# Designing a minibinder against a GntR family transcriptional regulator

The target is a transcriptional regulator of the GntR family.

Target sequence: MDIILLNTADQPIYQQIKMQIATQILSGALQQGKKLPSIRGLAKELKISVITTKRAYEDLENEGFIDTVPGKGSFVSARDQSQFKKQRIKEIQAKLTEIIEESKQYDMTLEQMIHLVKKVYTREN

Starting binder: SAAEEERELRRKVRELLRLRAMAPILQAMYKEAERRRRALGGSDGPEARRIDRELRILRRKLSPIFARMQELDQEIMEIEERLEAQ

Predicted complex (target, then binder):
Amino acid sequence: MDIILLNTADQPIYQQIKMQIATQILSGALQQGKKLPSIRGLAKELKISVITTKRAYEDLENEGFIDTVPGKGSFVSARDQSQFKKQRIKEIQAKLTEIIEESKQYDMTLEQMIHLVKKVYTREN
Amino acid sequence: SAAEEERELRRKVRELLRLRAMAPILQAMYKEAERRRRALGGSDGPEARRIDRELRILRRKLSPIFARMQELDQEIMEIEERLEAQ
Repeated sequence: MDIILLNTADQPIYQQIKMQIATQILSGALQQGKKLPSIRGLAKELKISVITTKRAYEDLENEGFIDTVPGKGSFVSARDQSQFKKQRIKEIQAKLTEIIEESKQYDMTLEQMIHLVKKVYTREN
Repeated sequence: SAAEEERELRRKVRELLRLRAMAPILQAMYKEAERRRRALGGSDGPEARRIDRELRILRRKLSPIFARMQELDQEIMEIEERLEAQ
């Protein structure tokens, strides 16, 4: 499980953790039934407070991404997350619309935009 | 002392939780303003300028809150580590 925390004015740390874990669950990088690190273990690894890590796990559980079994830990939920994925795709579409509207102000053609999208999409990280 | 450290931890956690309660409210206001701005398309009229000003004001409020939450998180983590080492 890979988490990269950014110094950001846009999102608290617990929201970054929640979103990155949720994204890995939706992509399948964290498979159904996978055990997550303990709250204390993850807090130590990320060098953040236990209370902040706990909040991220609480949000993930409330949103249906993980289930916590007392005494055993937190696990990727078997529940269907298709509704959450649809909402995230809709938000991505809204951002793309804003980008496209801006690109038209600079007279970018559809072909130029497709080329840019292909370049960005295929960039290896 | 450990008692002093635990009192300091409680104070910082209380402040962090207060900011956690406040931040989502401001974030929701920011998201709604973004939605209203998007609904105007590319127009640049008085309403668009008013919404753009609202977005700047909200960001100016949110940025210090996020910075303080991050600072508190680090301070809390450091106290937690000291208490565990005792």

All structures and binding outcomes here are predictions, with no laboratory measurement behind them.

## M to Q at position 69

Binder M69, on helix 2, rests against target P12. The Q variant is predicted to engage the target far less strongly than its parent, the starting design. No reliable bound arrangement emerges, possibly because a polar amide is a poor partner for the proline ring.

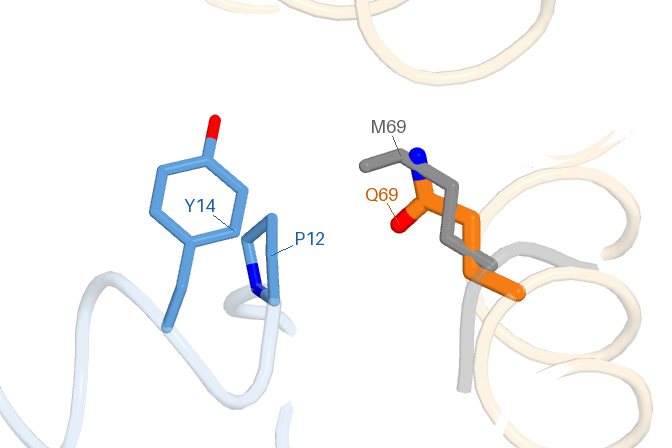
M to Q at position 69 near target P12 and Y14, with the old side chain gray, the new one orange and target residues blue. Dashes in these pictures mark polar contacts in a single prediction; a bond that most other predictions lack is treated as absent in the text.

## M to Y at position 77

Binder M77, on helix 2, lies against target loop residues K47, I48 and S49. With Y, modelled binding comes out stronger, and this variant becomes the parent. The ring contacts target K47 and I48, perhaps covering their nonpolar parts better. Elsewhere, binder E81 gains a salt bridge to target K44, while binder V13 loses its packing against target I51 and binder Q74 its hydrogen bond to the target backbone.

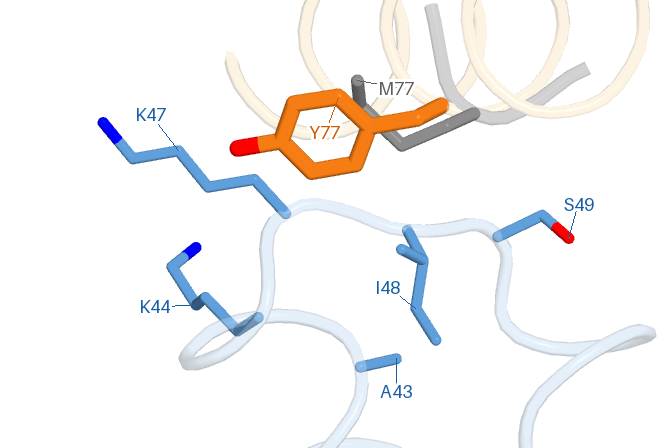
M to Y at position 77, with target K44, K47, I48 and S49.

## D to H at position 73

Binder D73, on helix 2, contacts target I13, I48 and S49, and hydrogen-bonds to S49, its backbone and T52. Introducing H produces a large predicted loss in binding. The binder has no dependable placement, suggesting that a bulkier ring cannot reproduce the carboxylate's hydrogen bonds.

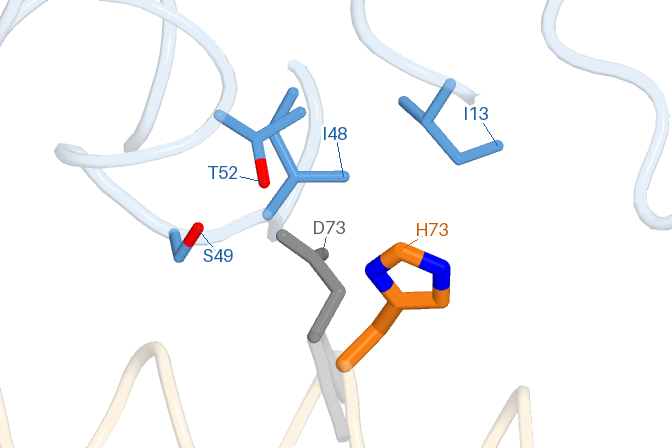
D to H at position 73, with target I13, I48, S49 and T52.

## Q to R at position 70

Binder Q70, on helix 2, touches target N7 and hydrogen-bonds to its side chain and backbone. R is predicted to make a tighter binder and is carried forward. Arginine contacts both N7 and I13 of the target, so its longer reach may explain the gain.

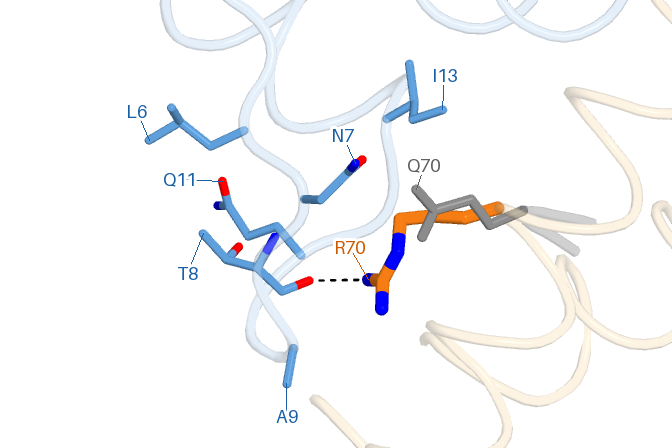
Q to R at position 70, with target N7, Q11 and I13.

## V to I at position 13

Binder V13, on helix 1, only grazes target I51. The I variant is expected to engage the target about as strongly as the parent, which keeps V. Isoleucine also just brushes that residue, so the extra carbon apparently adds little.

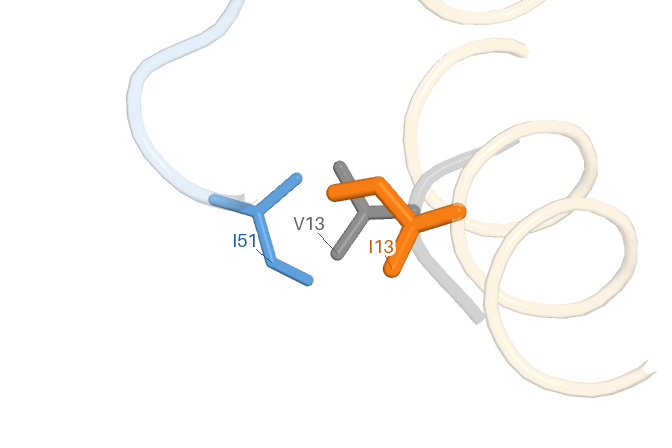
V to I at position 13, with target I51.

## Q to W at position 27

Binder Q27, on helix 1, hydrogen-bonds to target Q15. With W, computed binding comes out far weaker than for the parent. The bond disappears and the ring merely skims target D10, probably too little to repay the lost polar pairing.

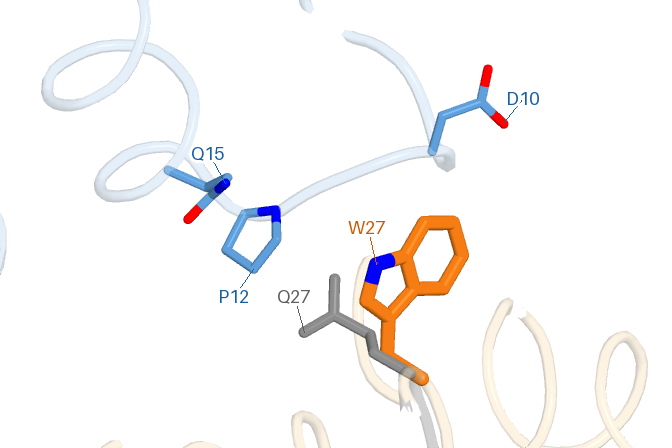
Q to W at position 27, with target D10, P12 and Q15.

## S to A at position 63

Binder S63, on helix 2, makes no lasting target contact. Introducing A produces essentially no change in predicted binding, and S stays. Alanine also finds no steady partner, which likely explains the indifference.

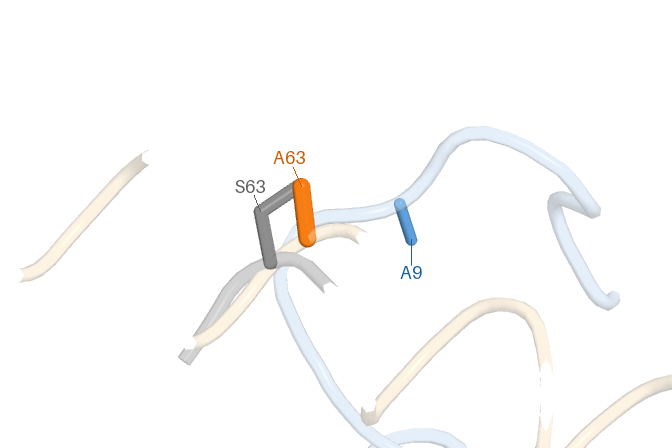
S to A at position 63, with target A9.

## L to Y at position 9

Binder L9, on helix 1, has no consistent partner on the target. Y is predicted to make the binder neither tighter nor looser and is not kept. The ring brushes target I51 and binder V13 settles against that residue, apparently to little benefit.

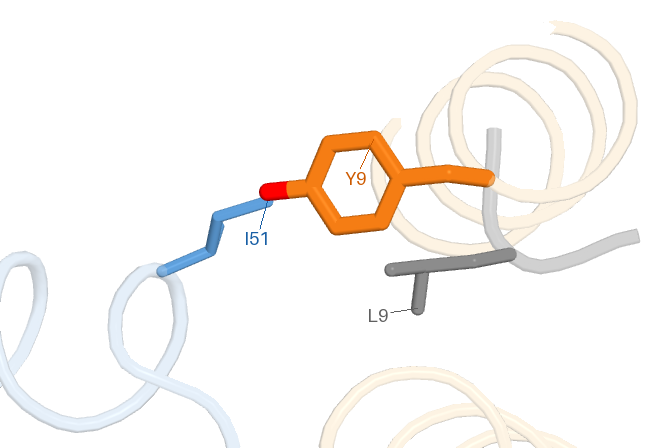
L to Y at position 9, with target I51.

## V to W at position 13

In the parent, binder V13 makes only glancing contact with target I51. The W variant is predicted to engage the target far less strongly. No convincing complex forms in the model. Since isoleucine is tolerated, the much larger indole may simply lack room.

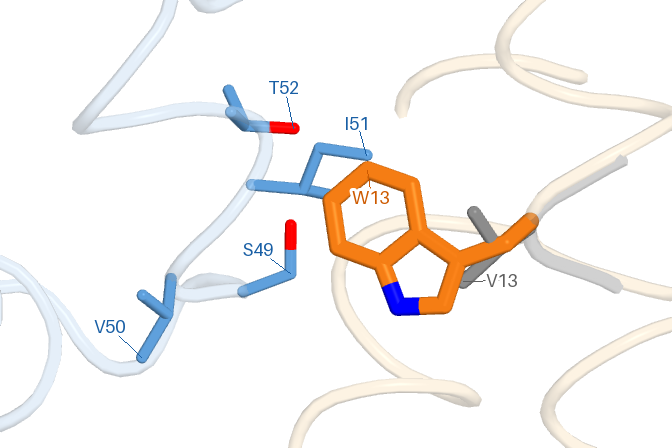
V to W at position 13, laid onto the parent's pose, with target S49, V50, I51 and T52.

## Y to Q at position 77

Binder Y77 covers target K47 and I48. With Q, modelled binding comes out far weaker than for the parent, and the binder's placement becomes uncertain. The order of Y, then M, then Q suggests that this patch rewards broad, largely nonpolar coverage.

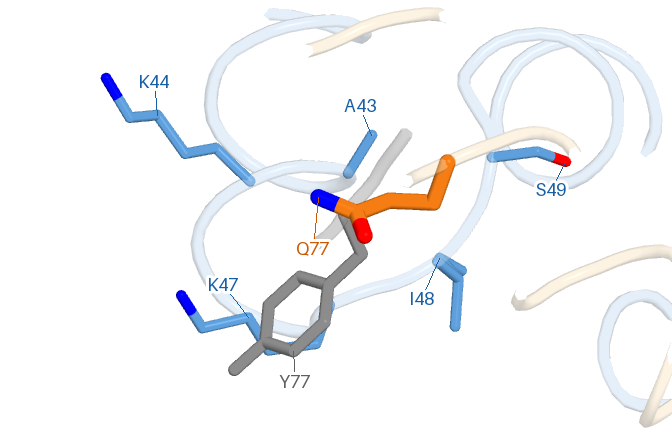
Y to Q at position 77, with target K44, K47, I48 and S49.

## F to Y at position 66 and M to Q at position 69

On helix 2, binder F66 lies along target D10, Q11 and P12, and binder M69 meets the same proline. Together, the replacements produce a predicted loss in binding, and neither is kept.

Y66 preserves the loop contacts, but Q69 scarcely reaches target P12. Binder R20 also trades packing against target R55 for a hydrogen bond to target T52. Q69 is the likelier cause, given its earlier effect alone.

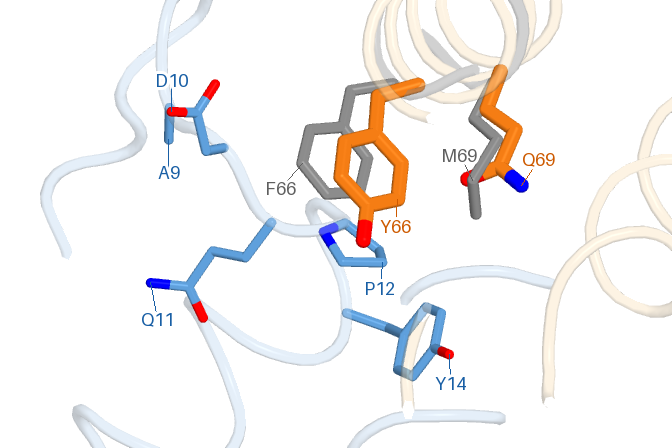
F to Y at position 66 and M to Q at position 69, with target D10, Q11, P12 and Y14.

## E to I at position 81

Binder E81, on helix 2, forms a salt bridge with target K44. I is expected to leave the binder neither tighter nor looser, so E remains. Isoleucine makes no persistent contact, implying that the bridge contributes little, as is common where water competes for charges.

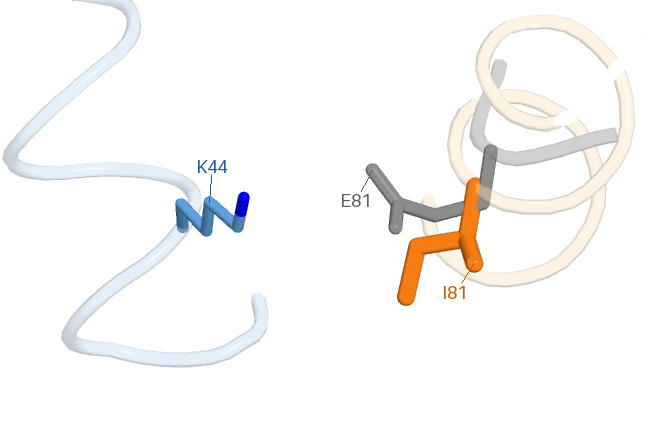
E to I at position 81, with target K44.

## R to M at position 20 and F to Y at position 66

Binder R20, on helix 1, contacts target Y14 and R55, placing positive charges close together. Binder F66 lies along target D10, Q11 and P12. The double variant is predicted to engage the target more strongly and becomes the parent.

M20 nestles against target Y14, T52 and R55, and its backbone hydrogen-bonds to R55. Y66 keeps the loop contacts, and binder M69 now also reaches target Y14. Exchanging charge repulsion for nonpolar packing is a plausible reason, though this variant cannot separate the replacements.

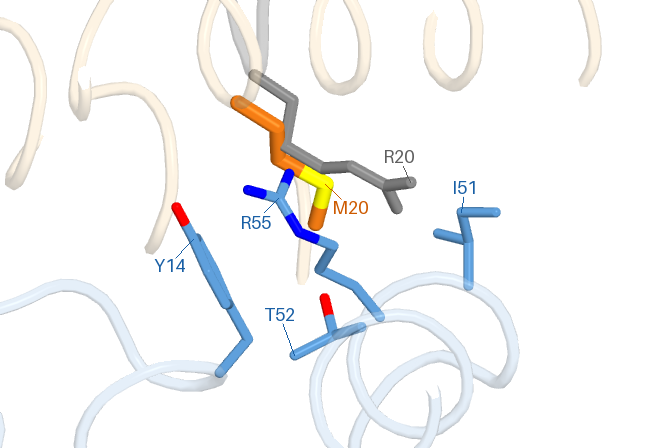
R to M at position 20, with target Y14, I51, T52 and R55.

## L to M at position 17

Binder L17, on helix 1, sits against target I51. With M, computed binding comes out about equal to the parent's, and L stays. Methionine makes the same contact, so either nonpolar side chain seems adequate.

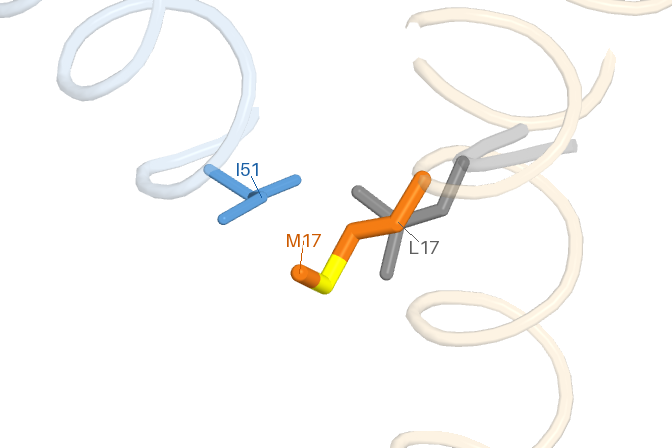
L to M at position 17, with target I51.

## P to E at position 46 and Y to F at position 66

Binder P46, on helix 2, has no stable target contact, while binder Y66 covers target D10, Q11 and P12. Introducing both replacements produces no appreciable change in predicted binding, and the parent stands. E46 finds no steady partner and F66 retains the loop contacts. The hydroxyl looks dispensable, which points to M20 for the earlier gain, provided E46 masks nothing.

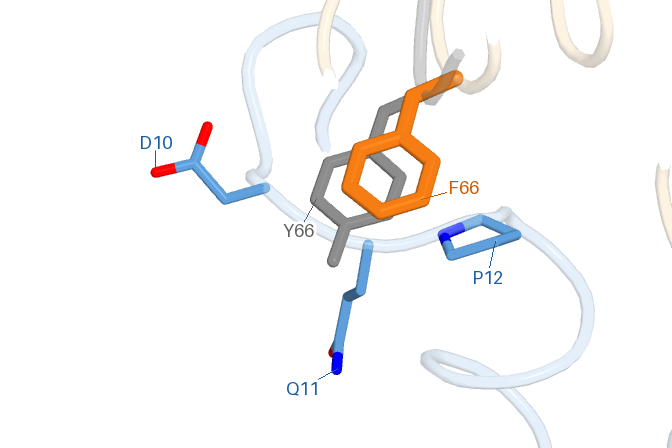
Y to F at position 66, with target D10, Q11 and P12.

## Q to H at position 27 and D to T at position 73

Binder Q27 hydrogen-bonds to target Q15. Binder D73 bonds to target S49 and T52 and touches target I13 and I48. The paired replacements are predicted to make a far looser binder than the parent.

H27 hardly reaches target Q15. T73 keeps hydrogen bonds to target S49 and T52 but packs only against I48. Contacts around target I51 rearrange, binder R38 loses its salt bridge to target E98, and binder E80 loses its bond to the backbone of target V50. Either replacement could drive this widespread disturbance.

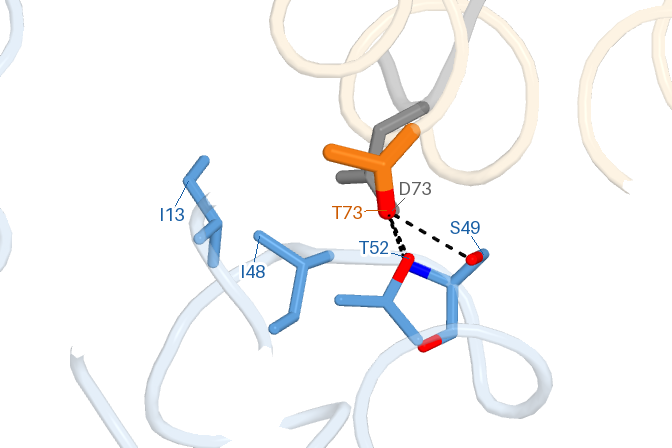
D to T at position 73, with target I13, I48, S49 and T52.

## Y to V at position 66

Binder Y66 spans target D10, Q11 and P12. The V variant is expected to engage the target about as strongly as the parent, which keeps Y. Valine touches the same residues, so a ring appears unnecessary. Binder R70 loses contact with target I13 and binder E81 its bridge to target K44, at no evident net cost.

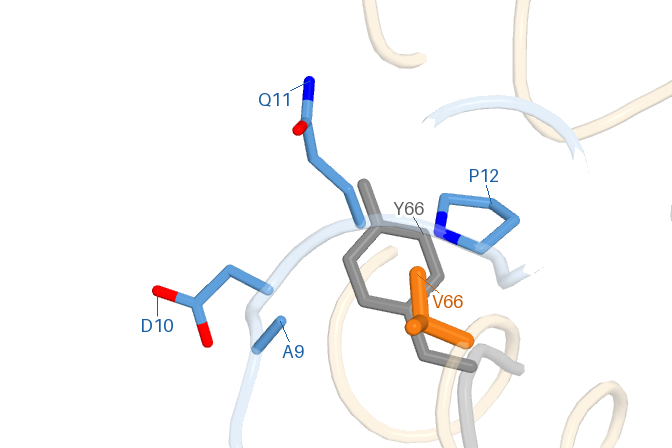
Y to V at position 66, with target A9, D10, Q11 and P12.

## R to M at position 38

Binder R38, on helix 1, contacts target helix residues A94 and E98, forming a salt bridge with the latter. With M, modelled binding comes out about equal to the parent's, and R stays. Methionine rests on target A94 and T97, and this packing may offset the lost bridge.

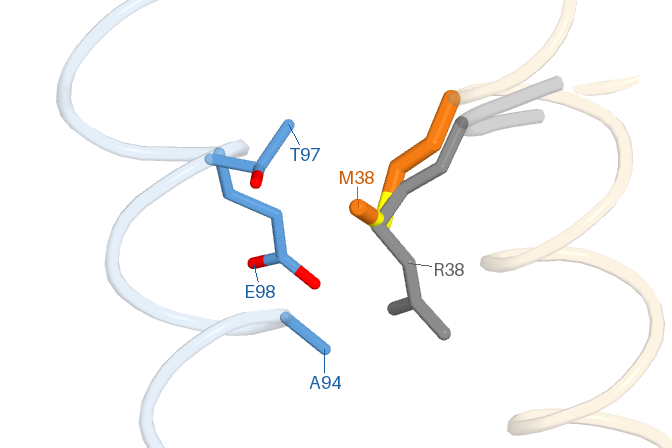
R to M at position 38, with target A94, T97 and E98.

## M to W at position 69

Binder M69 fits against target P12 and Y14. Introduced into the parent, W produces a large predicted loss in binding. Tryptophan touches the same residues, but binder M20 shifts from target Y14 and T52 toward I51. The bulky ring probably disrupts the neighboring packing.

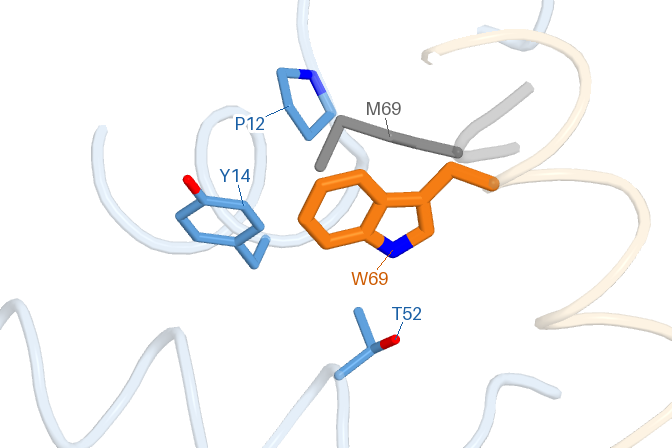
M to W at position 69, with target P12, Y14 and T52.

## The final design and what this target wants

The best design carries R to M at position 20, F to Y at position 66, Q to R at position 70 and M to Y at position 77. It is predicted to bind far better than the starting design, with a confidently modelled interface.

Final binder: SAAEEERELRRKVRELLRLMAMAPILQAMYKEAERRRRALGGSDGPEARRIDRELRILRRKLSPIYARMRELDQEIYEIEERLEAQ

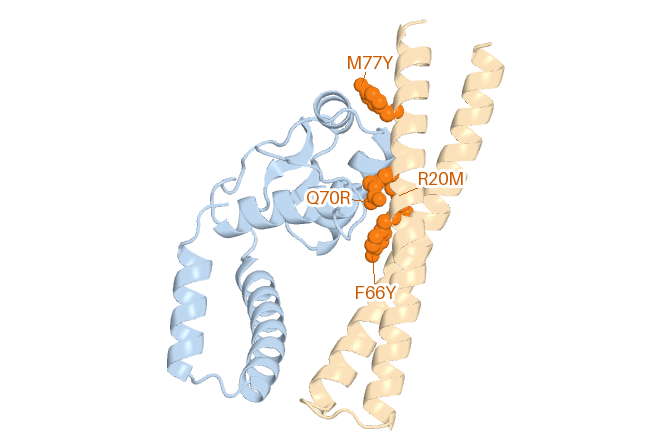
The final complex, with the target pale blue, the binder pale orange and side chains that differ from the start as orange spheres.

The predictions favor flexible, medium-sized nonpolar side chains around target P12, Y14 and T52, supplied by binder M69 and M20. Position 69 accepts neither glutamine nor tryptophan, and position 20 is probably best kept free of positive charge beside target R55. They also favor tyrosine at binder position 77 over target K47 and I48, where glutamine fares badly, and arginine's long reach at position 70 beside target N7.

The polar pairings to preserve in these models are binder D73 with target S49 and T52, and binder Q27 with target Q15. The ring replacements tested alone at these positions bring large predicted losses.

There is more latitude elsewhere on the binder: F, Y or V at position 66, L or M at position 17, and individually dispensable salt bridges at positions 38 and 81. Extra bulk near target I51 brings no predicted gain, and position 13 favors a modest side chain such as V or I over tryptophan.